The target is the Extensin-like C-terminal domain-containing protein from Phyllobacteriaceae.

Target sequence: MQPAPPPRAASAAEQACRERLLTLGASFRNAEPVSDQAGCRIDHPVLVRALSPQVGLRPPALLNCSVAETAARFVRDVVAPAAARRFAQPLTALHQVSGYVCRPRNGSAKLSEHAFGNAIDLSAFELADGTRIEVGKPEGADELRFLRGVRGRACGPFKTVLGPGADADHATHFHFDLAERRGGASFCQ

Starting nanobody, numbered sequentially along the chain: QVQLVESGGGLVQPGGSLRLSCAASGISFDILGAGWYRQAPGKQRELVARSYNVFSAKYADSVKGRFTISRDNDKSTVYLQMNSLKPEDTAVYYCNILVIDLDEAKVKNSWGQGTQVTVSS

Backbone model:
């Protein structure tokens, strides 16, 4: 068995991502590599507790760095400003349902992007007063508009965006992932 | 160390029902996945049901439509509802819970000690 490759190129890319995460103000730590017989794998996972100094991730999510960085940047550029504009109070947390999960895609033998820490499922957005804006159960027009805006702006930064109305499996949460497609295409429903 | 406490096994007549519970405790963790496996005497352990999240589960063909896996993440407990039980369901049932240890930042795979289910007239 050959020894593990030295951490030069992968470590450099992973270090750069971690430096950008730190600049974004995320709170995270390196987690031990994940490997499973079914092919589930994260070579350099991060356990993310917060996406910014003000916005926690509850519970902490086990992710690859690219998803962690994309989520942190998305909170800074889209979600936190949208919450402030619509509700006149700060966003304080995202509630997640799944980061890493070793499973196939629904109805398929192909592994889910969650199997690589390359996806995050979000069930709710929490405001400073403790209000939870639930993805599956928005209360009133302002929450509905907030959720629609967040979902719409996720398309592009994330490459797969699914949520309520896409299918029965996503009736109560958003699914965001960084699945690679030809030409960098996005799949958003 | 994650501790798993299984309960709800026992003797039941064919056509009956049982509900297995598996409560996890002992460290600071979150559940990443959970499942039930079974092993009859002289056979290999086989998957019965696995819960990946609130909407995603996999079942062995032999139990589809009869068994339902569920979990309560707030109570760190995984359930297996077993309906329309058959003598072929007789086995030791094992809970498996995959967690992220929040203190060590490490994925850990934990198994229960097993609970006997016997389906007999």
């Amino acid at each position: 068995m050959q020894p593990a490759p030295p951490p030069r190129a992968a470590s450099a890319a992973e270090q750069a991502c971690r430096e950008r995460l730190l600049t974004l103000g995320a709170s995270f730590r390196n987690a031990e590599p994940v490997s499973d017989q079914a092919g589930c794998r994260i070579d350099h996972p991060v356990l993310v507790r917060a996406l910014s100094p003000q916005v926690g991730l509850r519970p902490p999510a086990l992710l690859n760095c690219s998803v962690a960085e994309t989520a942190a940047r998305f909170v800074r550029d889209v979600v936190a400003p949208a919450a402030a504009r619509r509700f006149a109070q700060p966003l304080t947390a995202l509630h997640q349902v799944s980061g890493y999960v070793c499973r196939p895609r629904n109805g398929s033998a192909k592994l889910s992007e969650h199997a690589f820490g390359n996806a995050i499922d979000l069930s709710a957005f929490e405001l400073a007063d403790g209000t939870r804006i639930e993805v599956g159960k928005p209360e009133g027009a302002d929450e509905l508009r907030f959720l629609r805006g967040v979902r719409g702006r996720a398309c592009g930064p994330f490459k797969t965006v699914l949520g309520p109305g896409a299918d029965a499996d996503h009736a109560t949460h958003f699914h965001f992932d960084l699945a690679e497609r030809r030409g960098g295409a996005s799949f958003c429903q | 160390q994650v501790q798993l406490v299984e309960s709800g096994g026992g003797l039941v007549q064919p056509g009956g029902s049982l509900r297995l519970s598996c409560a996890a405790s002992g460290i600071s963790f979150d559940i990443l996945g959970a499942g039930w496996y079974r092993q009859a005497p002289g056979k290999q352990r086989e998957l019965v049901a696995r819960s990946y999240n609130v909407f995603s589960a996999k079942y062995a063909d032999s139990v589809k439509g009869r068994f339902t896996i569920s979990r309560d993440n707030d109570k760190s407990t995984v359930y297996l509802q077993m309906n329309s039980l058959k003598p072929e369901d007789t086995a030791v049932y094992y809970c498996n819970i995959l967690v992220i240890d929040l203190d060590e930042a490490k994925v850990k795979n934990s198994w229960g000690q097993g609970t006997q289910v016997t389906v007999s007239s």

Every structure and binding effect described here was computed rather than measured.

The sequence containing D30V was predicted to bind the target far more tightly. In the binder's CDR1, Asp30 had only grazed target Pro59 and Pro60, whereas valine settled against Pro59. A nonpolar side chain probably suited that proline ring better than a charged one. This candidate became the running best.

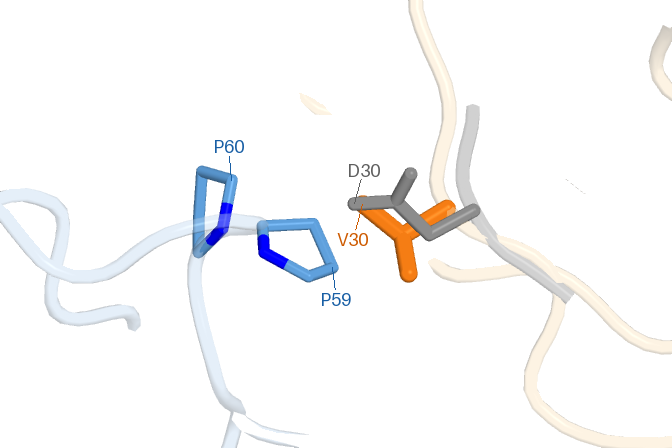
D30V beside target Pro59 and Pro60, with the old side chain gray, the new one orange and target residues blue. Here and below, any dashes link polar atoms that lie close in one sampled model; the description keeps to bonds found in a majority of the models.

Bottom line on V54I: predicted binding was essentially unaffected. Neither side chain at this CDR2 position held a steady contact, although binder Leu32 picked up target Tyr100. The swap was not kept.

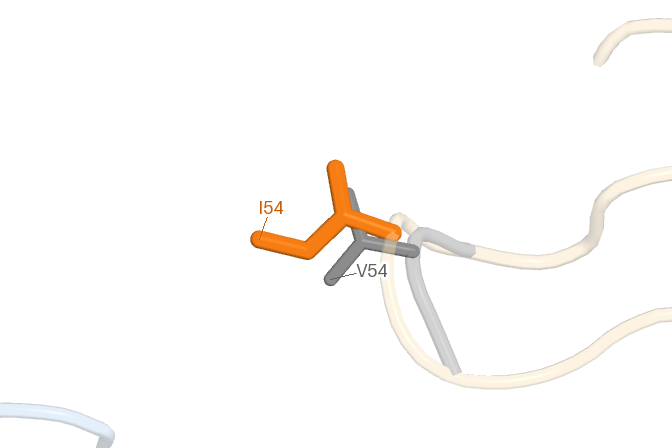
V54I, with no target residue close enough to draw.

Honestly, the V54I+A105P mutant looked like an improvement in the predictions. Ile54 now reached target Val97. In CDR3, Pro105 kept alanine's contacts with target Arg29 and Ala31 and its backbone hydrogen bond to Glu32, while adding Leu47. Since V54I alone had done little, the gain probably came from proline's extra packing and rigidity, or from the pairing. Both swaps joined the running best.

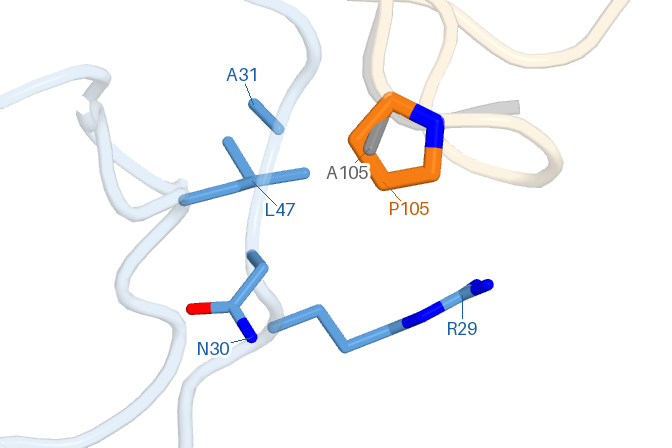
A105P near target Arg29, Ala31 and Leu47.

The sequence containing F55R was predicted to bind more loosely and was set aside. Phe55 in CDR2 had rested against target Val97 and Thr172, and arginine kept only Thr172. An aromatic ring seemed the better match for this partly nonpolar patch.

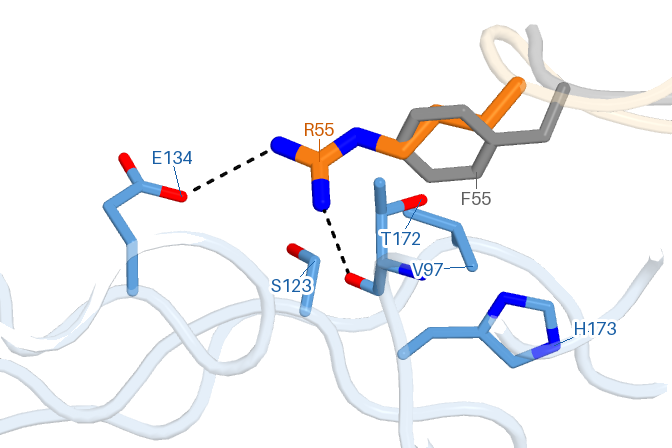
F55R near target Val97, Thr172 and His173.

Bottom line on G33Y+F55G: poorer predicted binding, so neither was kept. Tyr33 in CDR1 merely brushed target Val101 and Cys102, while Gly55 gave up the ring's contacts and neighboring interactions shifted. Losing the ring was a plausible cause, though neither swap was tried alone.

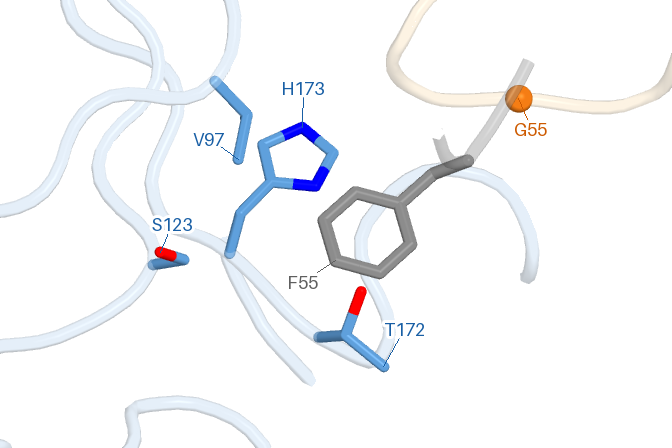
F55G near target Val97, Ser123 and Thr172.

Honestly, the modelled V30L+F55R mutant looked like a step backward. Leu30 covered target Pro60 as well as Pro59, but binder Leu102 slipped off target Leu47 and Pro60. Arg55 hydrogen-bonded to target Thr172 and again lost Val97. The running best stood.

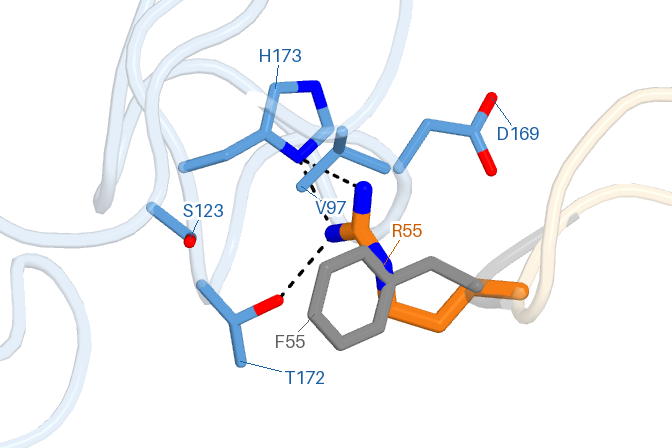
F55R near target Val97, Asp169 and Thr172.

The sequence containing G33Y+K58E+L98N was predicted to bind more tightly. Tyr33 lay against target Val101 and Cys102, where glycine had made no lasting contact, and binder Leu32 and Val107 both engaged target Tyr100. Binder position 58 had no steady contact either way, and Asn98 lost leucine's faint touch on target Tyr100. The added packing may have helped, but no single swap could be credited. All three entered the running best.

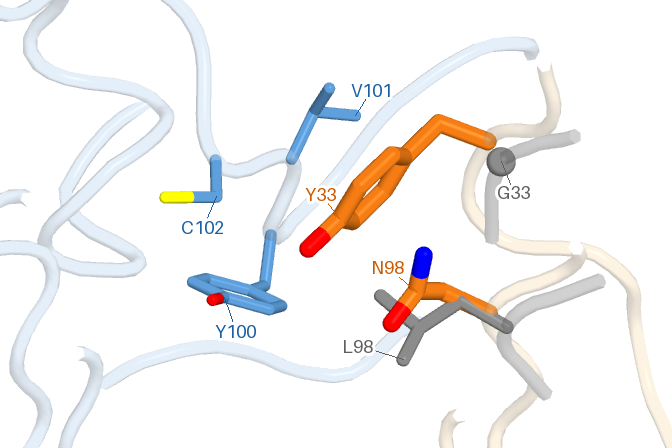
G33Y and L98N with target Tyr100, Val101 and Cys102.

Bottom line on Y52N+L102E: much poorer predicted binding. In CDR2, Asn52 kept target Arg103 and gained a backbone hydrogen bond with Ser98, but lost Val101. In CDR3, Glu102 gave up leucine's packing against target Leu47 and Pro60, along with a backbone hydrogen bond to Arg49. Both swaps put polar groups where nonpolar contacts had been, a likely cost, and both were dropped.

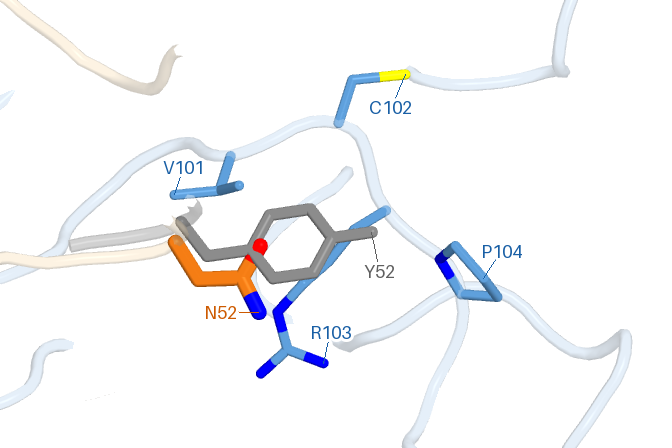
Y52N near target Val101 and Arg103.

Honestly, the N53Y+F55N+P105N mutant looked like a predicted setback and was not kept. Tyr53 traded asparagine's contact with target Val97 and hydrogen bond to Ser98 for a contact with His173. Asn55 only skimmed target Thr172. Because Asn105 preserved proline's contacts, the CDR2 swaps were the likelier culprits.

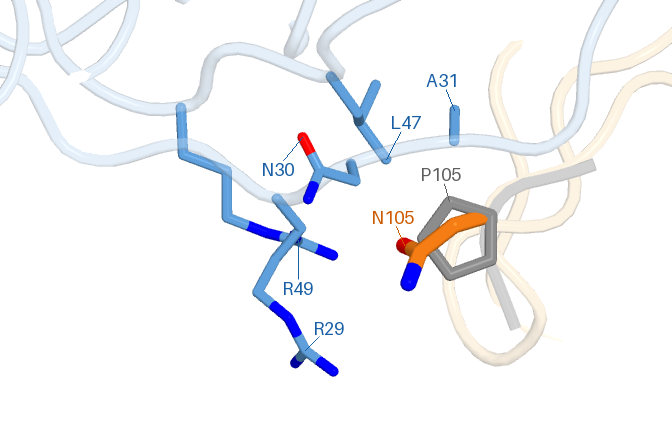
P105N near target Arg29, Ala31 and Leu47.

The sequence containing L32R+D101G was predicted to bind far more loosely. Arg32 stayed on target Tyr100 and added a salt bridge to Asp36, but binder Tyr33 came away from target Val101 and Cys102. Gly101, like the aspartate before it, hardly reached target Leu47, though it may have made CDR3 floppier. Neither swap carried forward.

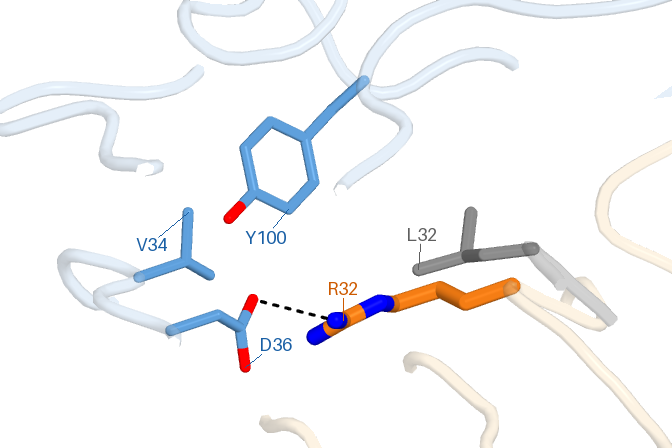
L32R near target Val34, Asp36 and Tyr100.

Bottom line on Y33V+F55Y: computed binding was about the same, and the running best stayed. The smaller Val33 only grazed target Val101 and Cys102, while Tyr55 lost target Ser123 but held Val97 and Thr172. Keeping an aromatic ring at binder position 55 may have preserved the packing that mattered.

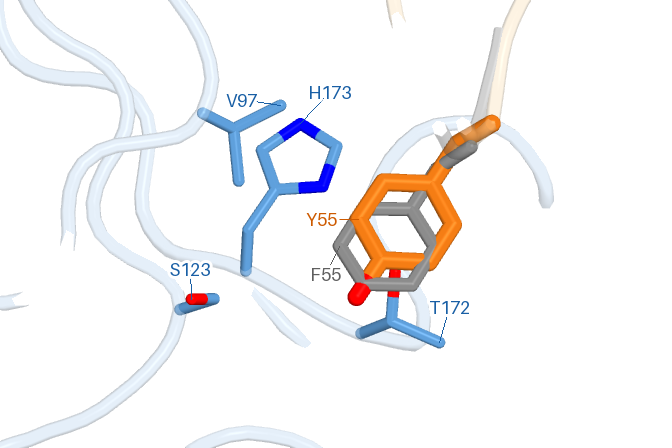
F55Y near target Val97, Ser123 and Thr172.

Honestly, the I100M+V107R mutant looked like a big step backward in the predictions. Met100 retained target Leu47 and Leu62 and added Ala31. Arg107 left target Tyr100 for a salt bridge with Asp36, while binder Val30 and Leu32 lost target Pro59 and Tyr100, respectively. The new charge pair apparently could not repay the lost packing, and the candidate was discarded.

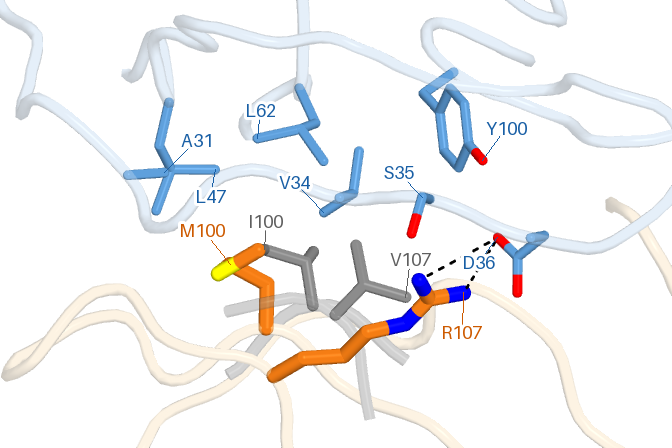
I100M+V107R near target Asp36, Leu47, Leu62 and Tyr100.

The sequence containing L32F+Y52T+P105K was predicted to bind far more loosely and was dropped. The original binder residues had all touched the target: Leu32 at Tyr100, Tyr52 at Val101 and Arg103, and Pro105 around Ala31. The candidate could not be placed reliably on the target, so no new contacts could explain the result.

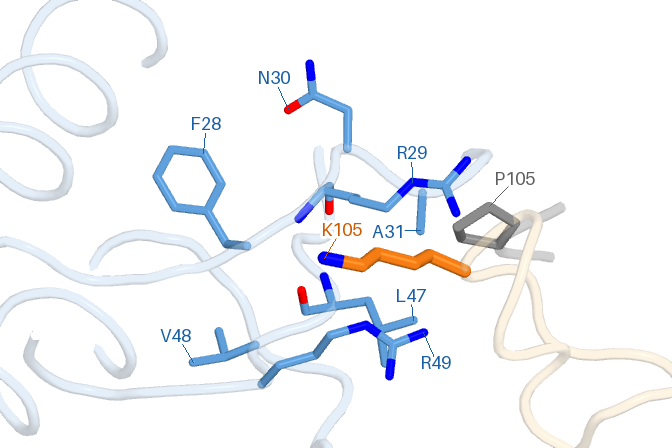
P105K laid onto the earlier design's pose, near target Arg29, Ala31 and Leu47.

Bottom line on V107W: poorer predicted binding. Valine had sat against target Tyr100, whereas tryptophan made only glancing contact with target Val34, Ser35, Asp36 and Tyr100. The large ring probably could not settle in, and valine stayed.

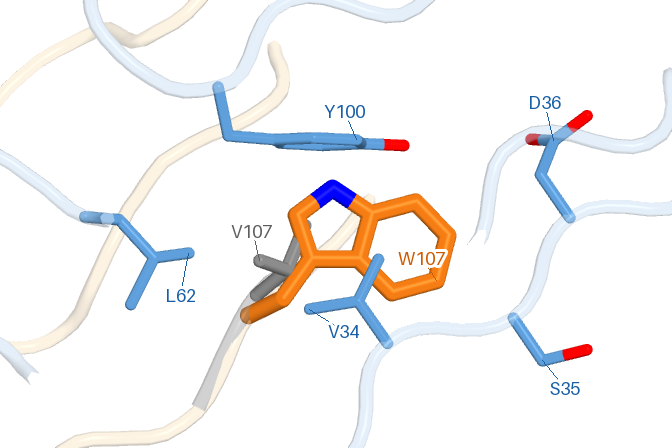
V107W near target Val34, Asp36 and Tyr100.

Honestly, the modelled S56G+D101S mutant looked like a step backward and was left behind. Gly56 in CDR2 lost serine's hydrogen bond to target Arg103, while Ser101 remained at the fringe of target Leu47. Binder Tyr33, Tyr52 and Ile100 also shed packing. The serine hydrogen bond may have steadied the interface, although the two swaps were not separated.

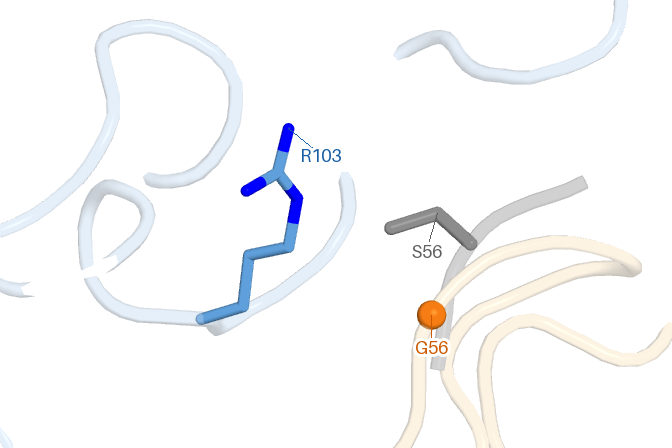
S56G beside target Arg103.

The sequence containing Y33M was predicted to bind with roughly unchanged tightness. Methionine kept target Val101 but not Cys102, and binder Tyr52 lost its own contact with target Val101. Tyrosine therefore seemed replaceable at binder position 33, but the running best did not change.

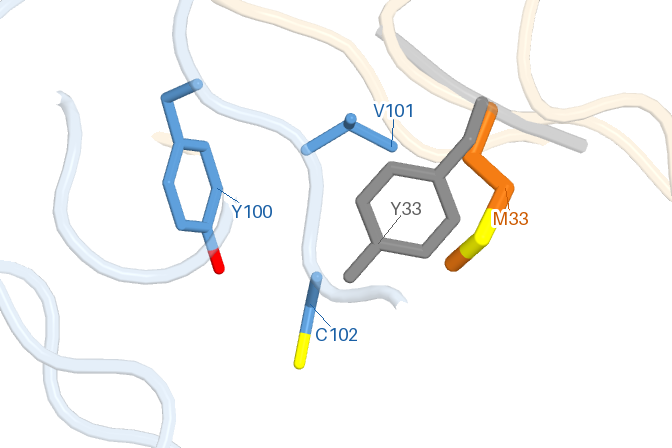
Y33M near target Tyr100, Val101 and Cys102.

The best candidate overall carried D30V+G33Y+V54I+K58E+L98N+A105P. It had a confidently modelled interface and was predicted to bind far better than the starting nanobody.

Final sequence: QVQLVESGGGLVQPGGSLRLSCAASGISFVILYAGWYRQAPGKQRELVARSYNIFSAEYADSVKGRFTISRDNDKSTVYLQMNSLKPEDTAVYYCNINVIDLDEPKVKNSWGQGTQVTVSS

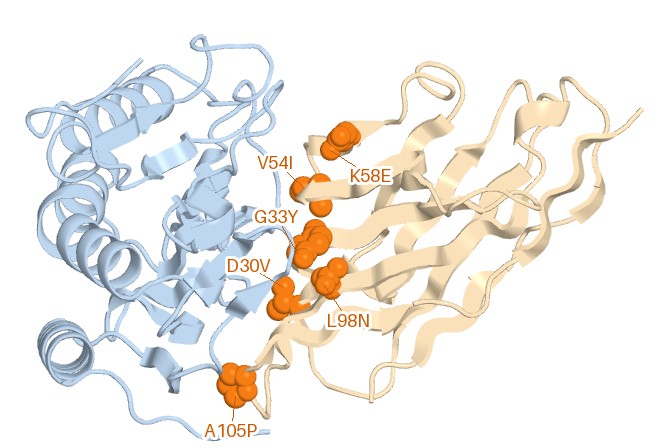
The final complex, with the target pale blue, the binder pale orange and side chains that differ from the start as orange spheres.

Taken together, the predictions favored well-fitted nonpolar packing from all three binder loops. In CDR1, that meant valine at position 30 against target Pro59, the clearest single gain, and Leu32 against target Tyr100. Binder position 33, facing target Val101, accepted tyrosine or methionine, and valine alongside F55Y.

In CDR2, they favored an aromatic ring at position 55 against target Val97 and Thr172, with binder Ile54 beside it, and Tyr52 over target Val101 and Arg103. The binder's small polar Asn53 and Ser56 supplied hydrogen bonds to target Ser98 and Arg103. In CDR3, the preferred arrangement gathered nonpolar Ile100, Leu102 and Pro105 around target Leu47, kept backbone hydrogen bonds to target Arg29, Glu32 and Arg49, and set the binder's compact Val107 against target Tyr100.

The predictions argued against removing the ring at binder position 55 or putting tryptophan at 107. Candidates with a charge at 32, 102 or 107 also fared much worse, though each carried another swap, and neither salt bridge to target Asp36 rescued a candidate that had lost packing.